# Designing a nanobody against a putative pre-16S rRNA nuclease

The target is a putative pre-16S rRNA nuclease from Eubacteriales, and the sequence used here may be only one domain of it. The binder is a nanobody, a single-domain antibody that binds through its CDR loops with help from the framework. Every structure and every effect on binding described below is inferred by computation, and none has been observed in an experiment.

The site poses a mixed chemical problem. Its strands and the adjoining loop present hydrophobic side chains, among them I23, L24, P27, L28 and V30, and a neighboring helix adds A122 and V123. Charged residues sit around this greasy surface: K2, D19, D134 and K137. The strand that carries A25, S26 and P27 also offers backbone groups for hydrogen bonding. A binder must therefore cover the hydrophobic surface without stranding polar groups, and must place its charges with care.

Target sequence: MKIMSVDYGDRRTGIALSDIRGILASPLTVIKESYQPKLAKEIVSLAVDNDVKTVVIGLPRNMDGSYGYRCDECKSLGEAISNINAELNICFEDERLTTVIAHNVLSENNVRGKKRKDTVDAVSAVMILQSYLDKNK

Starting nanobody sequence: EVQLVESGGGLVQPGGSLRLSCAASGGTSGPSDWGWFRQAPGKEREFVAAIYGEWDLPAYADSVKGRFTISADNSKNTAYLQMNSLKPEDTAVYYCAKIENPEPVDWGQGTLVTVSS

Computed backbone of the complex, before any changes:
Amino acid sequence: MKIMSVDYGDRRTGIALSDIRGILASPLTVIKESYQPKLAKEIVSLAVDNDVKTVVIGLPRNMDGSYGYRCDECKSLGEAISNINAELNICFEDERLTTVIAHNVLSENNVRGKKRKDTVDAVSAVMILQSYLDKNK
Amino acid sequence: EVQLVESGGGLVQPGGSLRLSCAASGGTSGPSDWGWFRQAPGKEREFVAAIYGEWDLPAYADSVKGRFTISADNSKNTAYLQMNSLKPEDTAVYYCAKIENPEPVDWGQGTLVTVSS
Repeated sequence: MKIMSVDYGDRRTGIALSDIRGILASPLTVIKESYQPKLAKEIVSLAVDNDVKTVVIGLPRNMDGSYGYRCDECKSLGEAISNINAELNICFEDERLTTVIAHNVLSENNVRGKKRKDTVDAVSAVMILQSYLDKNK
Repeated sequence: EVQLVESGGGLVQPGGSLRLSCAASGGTSGPSDWGWFRQAPGKEREFVAAIYGEWDLPAYADSVKGRFTISADNSKNTAYLQMNSLKPEDTAVYYCAKIENPEPVDWGQGTLVTVSS
């Protein structure tokens, strides 16, 4: 069964998916939804459709190692997902520096607007999942 | 049927550089998803880098970030891995693959990279 990651954002949430052997994280989609209960339902639907057993939610941290205010919202999303489908394992992954790394990967001069936003969200989700996969081989 | 051929491996001193190439024969033109993986003796195959053609975006394993750069030339149906600041820990057989998201499919035979004094 595959592993999915979630980079939860206020209006846009990046989703990545593993291969069946759990060695590669690939971008799946960006969900545009601000309402957390509906977002949780969409995430569960994607997880079921893709034969996912584990959902990894990114936890934003400040550079000093403290958790940002988004961490409570990410934990609430995990609870909402579990309440819809208790068979899904919910894990959390520290995502310090993922935005900085995504920025270095993207050309600031040539990617703007909607395309840049979708690409940043997809990259962040891939980075969360790839870090999780590399740690848990 | 798609066939992949890696090249560019060899022996290099620590701190050195190598550029790997992966040429695909067959398939269709256009943006492709590529991956580089490696397998050290006695270890499982591990992810190194990927490039997703639709997103024009690379991804890297933590162990190689800042040192390795993946790129692709769709007109030549070829992917590249530029490896800088090589370390003994980078010694492995390097494999390229085409990715049918999310699965790496179609693998090359591998090219050996040895980083040793």

Residues are numbered sequentially along each chain, not by an antibody numbering scheme. The starting nanobody is the first baseline. A mutant replaces it only when its predicted binding is stronger.

## 1. E103→I

The first mutant carries E103→I in CDR3, and the mutation is predicted to be severely damaging. In the baseline, the side chain of binder E103 hydrogen-bonds to the backbone of target I20 and packs against D19 and I20, although its negative charge lies close to that of D19. With I103 in place, the model no longer settles on a dependable placement of the nanobody, so there are no new contacts to interpret. A plausible reason is that isoleucine, being nonpolar, cannot replace the hydrogen bond. The baseline keeps E103.

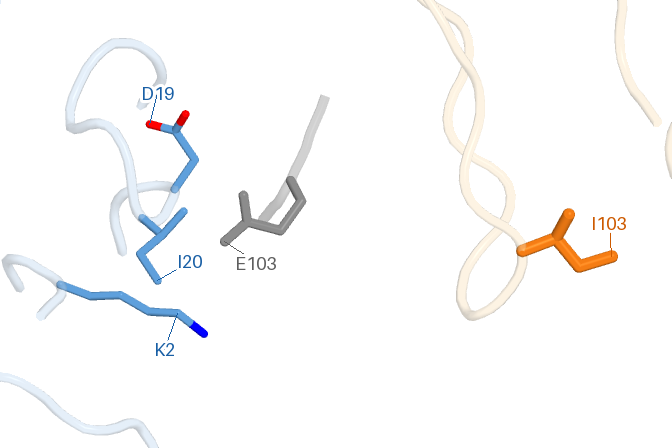
Close-up of E103→I, with the variant laid onto the earlier design's pose: the old side chain is gray, the new one orange, and target residues K2, D19 and I20 are blue. The close-ups each come from a single predicted structure, whose polar contacts are dashed; the text goes by what most predictions agree on, which may be fewer bonds.

## 2. L57→Y

The next mutation is L57→Y in CDR2. The calculation disfavors it by a large margin. Binder L57 packs on target V123, a hydrophobic contact with the helix. The tyrosine mutant yields no trustworthy pose, so its own contacts cannot be read. Tyrosine is larger than leucine and carries a polar hydroxyl, and either property may suit this hydrophobic spot poorly. L57 stays in the baseline.

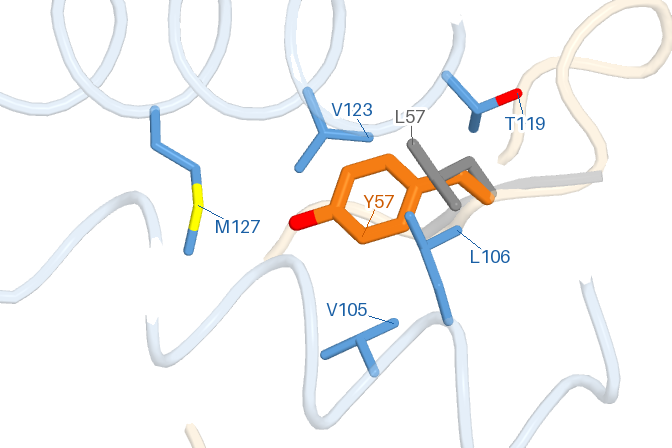
Close-up of L57→Y, with target residues V105, L106, T119, V123 and M127 drawn.

## 3. P31→E

Here the mutation is P31→E in CDR1, and it is predicted to be tolerated, with binding essentially unchanged. Neither P31 nor E31 holds a lasting contact with the target, which probably explains the small effect. Some contacts do appear elsewhere in the new pose: the backbone of binder E54 hydrogen-bonds to target K115, while W55 packs on D118 and makes a backbone hydrogen bond to T119. They bring no clear predicted gain, and the baseline retains P31.

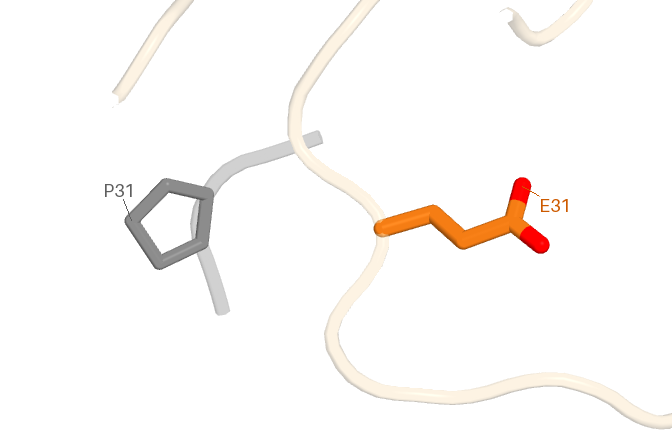
Close-up of P31→E, with the old binder laid onto the new pose and no target residue close enough to be drawn.

## 4. Y52→A

This mutant tests Y52→A in CDR2, and its predicted binding is far weaker. In the baseline, the side chain of binder Y52 hydrogen-bonds to the backbone of target A25 and to S26, and it also packs on S26 and P27. Alanine can supply neither the aromatic surface nor the hydrogen bonds, and the model finds no reliable pose for the mutant. The loss probably reflects the missing side chain, but this mutation alone cannot say whether the ring or the hydroxyl matters more. Y52 remains.

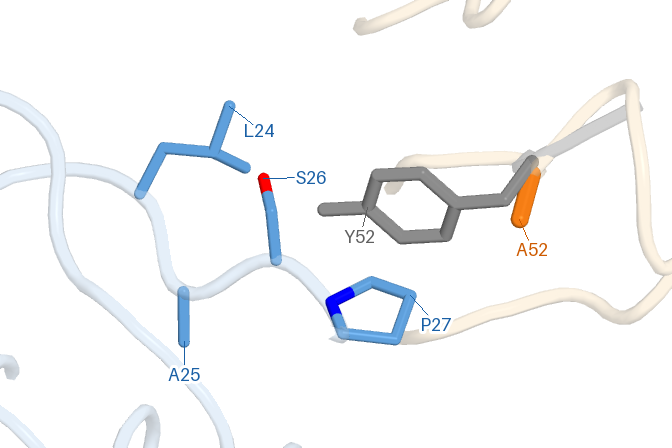
Close-up of Y52→A, with the variant laid onto the earlier design's pose and target residues L24, A25, S26 and P27 drawn.

## 5. I99→P

In CDR3, I99→P is predicted to be harmful. Binder I99 packs on target L24, and P99 still does so while also touching D19. The whole pose shifts, however. Binder D33 now hydrogen-bonds to S26, the F47 backbone does so to D134, and P104 reaches R21. In exchange, N101 loses its hydrogen bond to the backbone of P27, and P102 no longer packs on S18 or D19. The disrupted CDR3 contacts may outweigh the new ones, though so broad a shift blurs the cause. The baseline is unchanged.

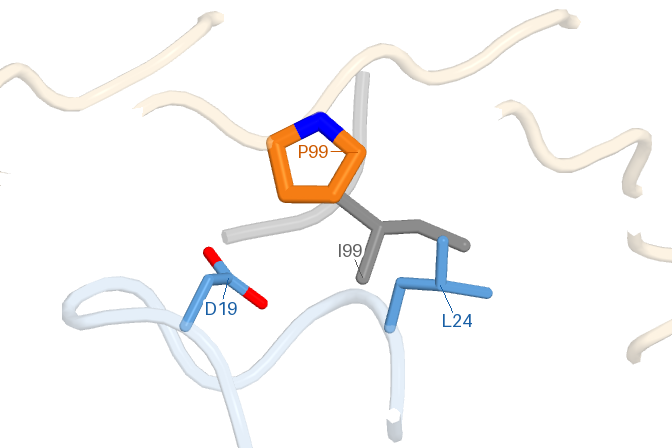
Close-up of I99→P, with the old binder laid onto the new pose and target residues D19 and L24 drawn.

## 6. N101→T

With N101→T, also in CDR3, predicted binding is weaker. The side chain of binder N101 hydrogen-bonds to the backbone of target P27, whereas T101 makes only marginal contact with S26 and P27. Elsewhere, binder P58 gains packing on N109. Threonine is polar too, but its side chain is shorter, so the lost hydrogen bond may contribute to the result. The contacts do not show that it accounts for the whole penalty. N101 is kept.

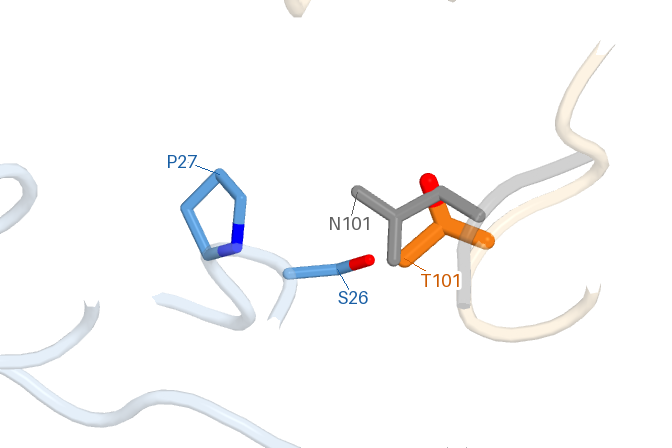
Close-up of N101→T, with target residues S26 and P27 drawn.

## 7. E103→K

This mutant returns to position 103 with E103→K, which reverses the side chain's charge. The change is predicted to be strongly damaging. On paper, a lysine might ease the like-charge proximity between binder E103 and target D19. Yet the model gives no dependable pose, and the baseline's packing on D19 and I20 and its hydrogen bond to the I20 backbone cannot be assumed to survive. Target K2 also lies nearby, so a positive charge here may simply trade one repulsion for another. The baseline still carries E103.

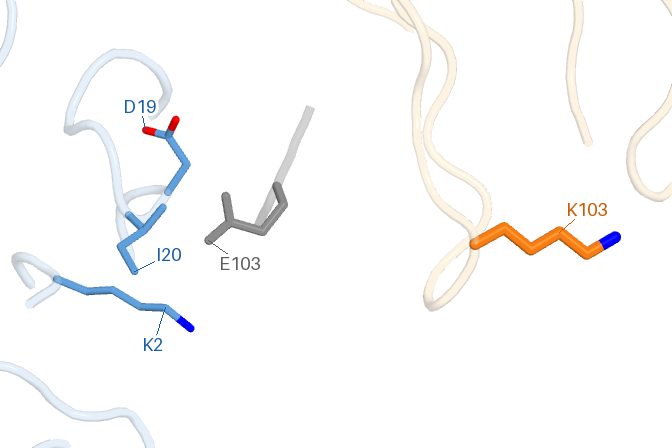
Close-up of E103→K, with the variant laid onto the earlier design's pose and target residues K2, D19 and I20 drawn.

## 8. Y52→F

The mutation Y52→F removes only the hydroxyl from the tyrosine in CDR2. It is predicted to be advantageous. Binder F52 gives up the hydrogen bonds to target S26 and to the backbone of A25, but keeps its packing on S26 and P27. The likely inference is that the aromatic ring matters most here, and that the hydroxyl's hydrogen bonds do not repay the cost of burying a polar group. This also fits the alanine mutant, which lacks the ring. F52 enters the baseline.

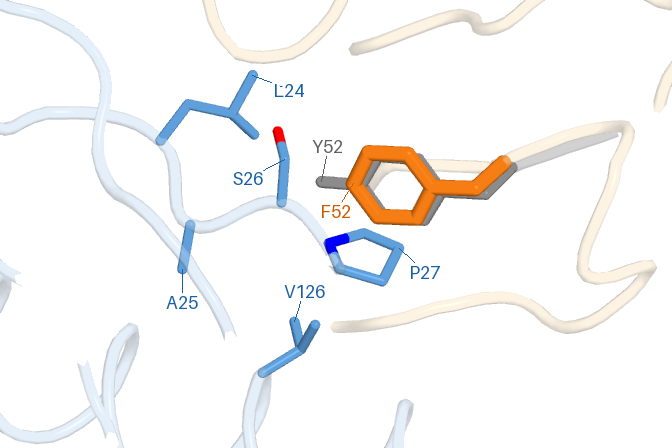
Close-up of Y52→F, with target residues L24, A25, S26, P27 and V126 drawn.

## 9. N101→P

On the F52 baseline, N101→P is predicted to be harmless, leaving binding about level. The hydrogen bond from N101 to the backbone of target P27 disappears, and P101 only grazes S26. Binder L57 also loses its packing on T119. This complicates the threonine result, because here the same hydrogen bond is lost without a clear penalty. The two mutants were built on different baselines, and the contacts do not explain why they diverge. N101 stays.

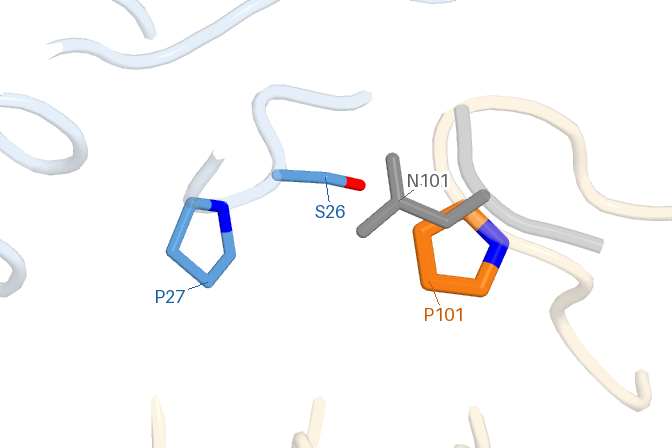
Close-up of N101→P, with target residues S26 and P27 drawn.

## 10. P104→I

The mutation P104→I, in CDR3, is favored by the calculation. Binder P104 packs on target D19, an acidic residue, whereas I104 packs on the hydrophobic I23 and L24. Binder L57 also gains packing on A122, and E103 forms a salt bridge with K2, while P102 loses its contacts with S18 and D19. A larger nonpolar side chain meeting nonpolar partners is the simplest explanation, although the surrounding changes may contribute. I104 joins F52 in the baseline.

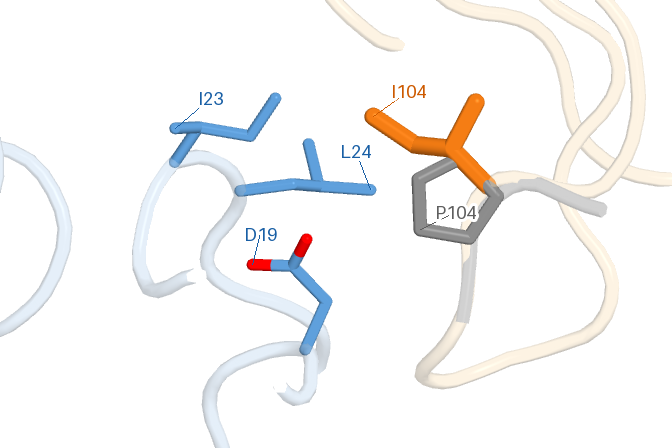
Close-up of P104→I, with target residues D19, I23 and L24 drawn.

## 11. A50→V

For A50→V in CDR2, predicted binding is weaker. Binder A50 sits at the edge of contact with target L24, and V50 packs on it properly. That local gain comes with losses nearby: W55 no longer packs on L28, nor L57 on A122. The extra bulk may disturb these neighbors, which would explain how an added hydrophobic contact can accompany a worse result. The baseline keeps A50.

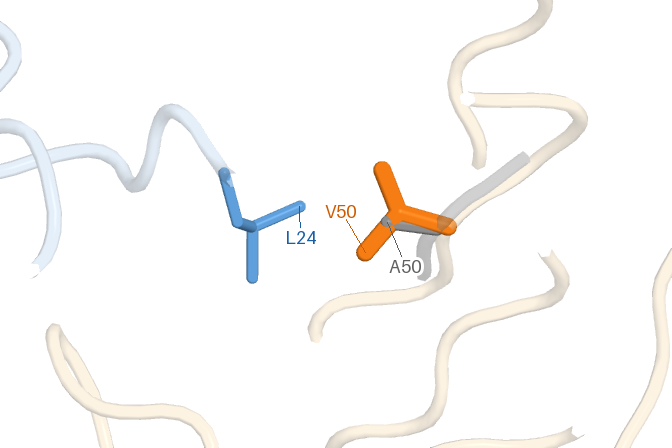
Close-up of A50→V, with target residue L24 drawn.

## 12. P31→E

P31→E is tried again, now on the baseline with F52 and I104, and is once more predicted to be neutral. Neither side chain has a stable partner on the target. The backbone of binder R45 gains a hydrogen bond to K137, without a clear predicted benefit. The agreement between the two backgrounds suggests that position 31 lies outside the working interface. P31 is retained.

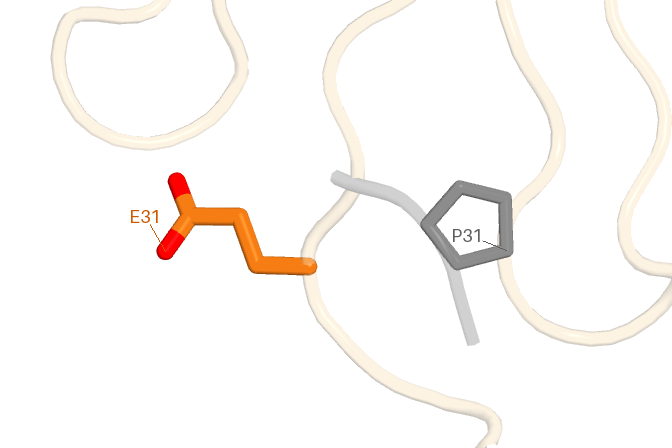
Close-up of P31→E, with the old binder laid onto the new pose and no target residue close enough to be drawn.

## 13. L57→R

The CDR2 mutation L57→R is strongly disfavored by the calculation. In the current baseline, binder L57 packs on target P27, T119, A122 and V123, a largely nonpolar group. Arginine brings a long, positively charged side chain, and the model returns no reliable pose. Burying that charge among nonpolar neighbors is probably costly. As with tyrosine, a larger and more polar replacement fails here, and L57 remains.

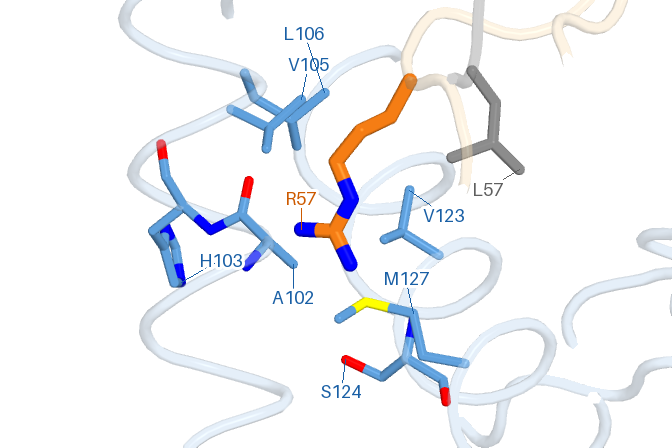
Close-up of L57→R, with the variant laid onto the earlier design's pose and target residues A102, H103, V105, L106, V123, S124 and M127 drawn.

## 14. P58→T

P58→T, at the neighboring CDR2 position, is predicted to be helpful. Its contacts do not make the reason obvious. Binder P58 packs on target V105, while T58 comes only loosely near V123, so direct packing decreases. The backbone of binder R45 gains a hydrogen bond to K137, but the same bond appeared in the second P31→E mutant without a clear gain. The cause is best left open. T58 is carried forward with F52 and I104.

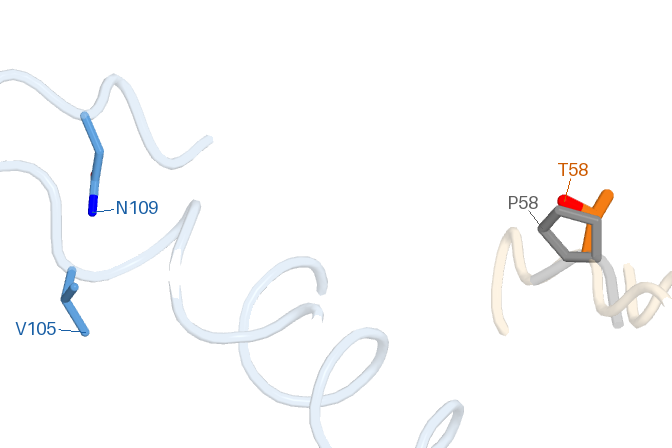
Close-up of P58→T, with target residues V105 and N109 drawn.

## 15. P102→D

Finally, P102→D in CDR3 is predicted to be highly damaging. Binder P102 packs on target L17, but D102 has only glancing contact with K2, D19 and I20. Binder D33 gains a hydrogen bond to S26, and F47 gains packing on M127 and a backbone hydrogen bond to D134. Against this, F47 loses L24, W55 loses V30, and the R45 backbone loses K137. Placing a negative charge near D19 in place of a nonpolar side chain is a likely source of trouble. The baseline stands.

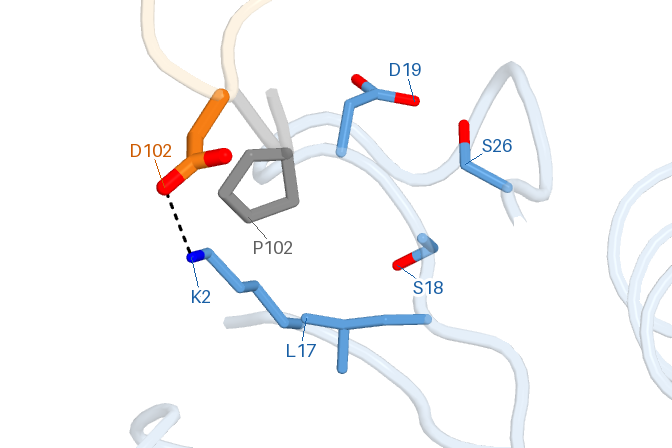
Close-up of P102→D, with target residues K2, L17, S18, D19 and S26 drawn.

## The final design

The best design overall is the mutant from trial 14, which combines Y52→F, P104→I and P58→T. Its predicted binding is far stronger than that of the starting nanobody, and its modelled interface is confident.

Final nanobody sequence: EVQLVESGGGLVQPGGSLRLSCAASGGTSGPSDWGWFRQAPGKEREFVAAIFGEWDLTAYADSVKGRFTISADNSKNTAYLQMNSLKPEDTAVYYCAKIENPEIVDWGQGTLVTVSS

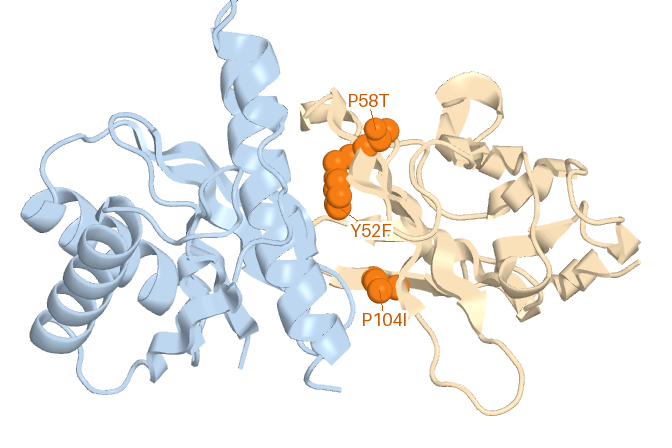
The whole final complex, with the target in pale blue, the binder in pale orange, and the side chains that differ from the start shown as orange spheres.

## What this target wants from a binder

The predictions favor a hydrophobic core with a few well-placed polar contacts. In CDR2, position 52 calls for an aromatic ring against target S26 and P27, with phenylalanine preferred to tyrosine and alanine strongly disfavored. Position 57 favors leucine, facing P27, T119, A122 and V123; both tyrosine and arginine fail there. W55 covers much of the same surface in the final model, but it was never mutated, so its importance is only inferred. The same caution applies to framework residues F37 and F47, which pack around L24.

In CDR3, position 104 favors isoleucine over proline, against I23 and L24. Position 99 favors isoleucine over proline, and position 102 favors proline over aspartate. Position 103 appears to need glutamate, which in the final model bridges to K2 and hydrogen-bonds to the I20 backbone despite its closeness to D19; neither a nonpolar nor a positively charged replacement is predicted to work.

Other lessons are weaker. Asparagine at position 101 is a reasonable choice, but its hydrogen bond to P27 is not clearly essential. Threonine is favored over proline at position 58 for reasons the contacts leave unclear, and position 31 seems indifferent to the change tested.

The predictions therefore advise against putting charge into the hydrophobic patch, adding negative charge near D19, or adding bulk at position 50. They also caution against judging a mutation by its new contacts alone: valine at position 50 gains packing yet is predicted to bind less well, while phenylalanine at position 52 loses hydrogen bonds yet is predicted to bind better.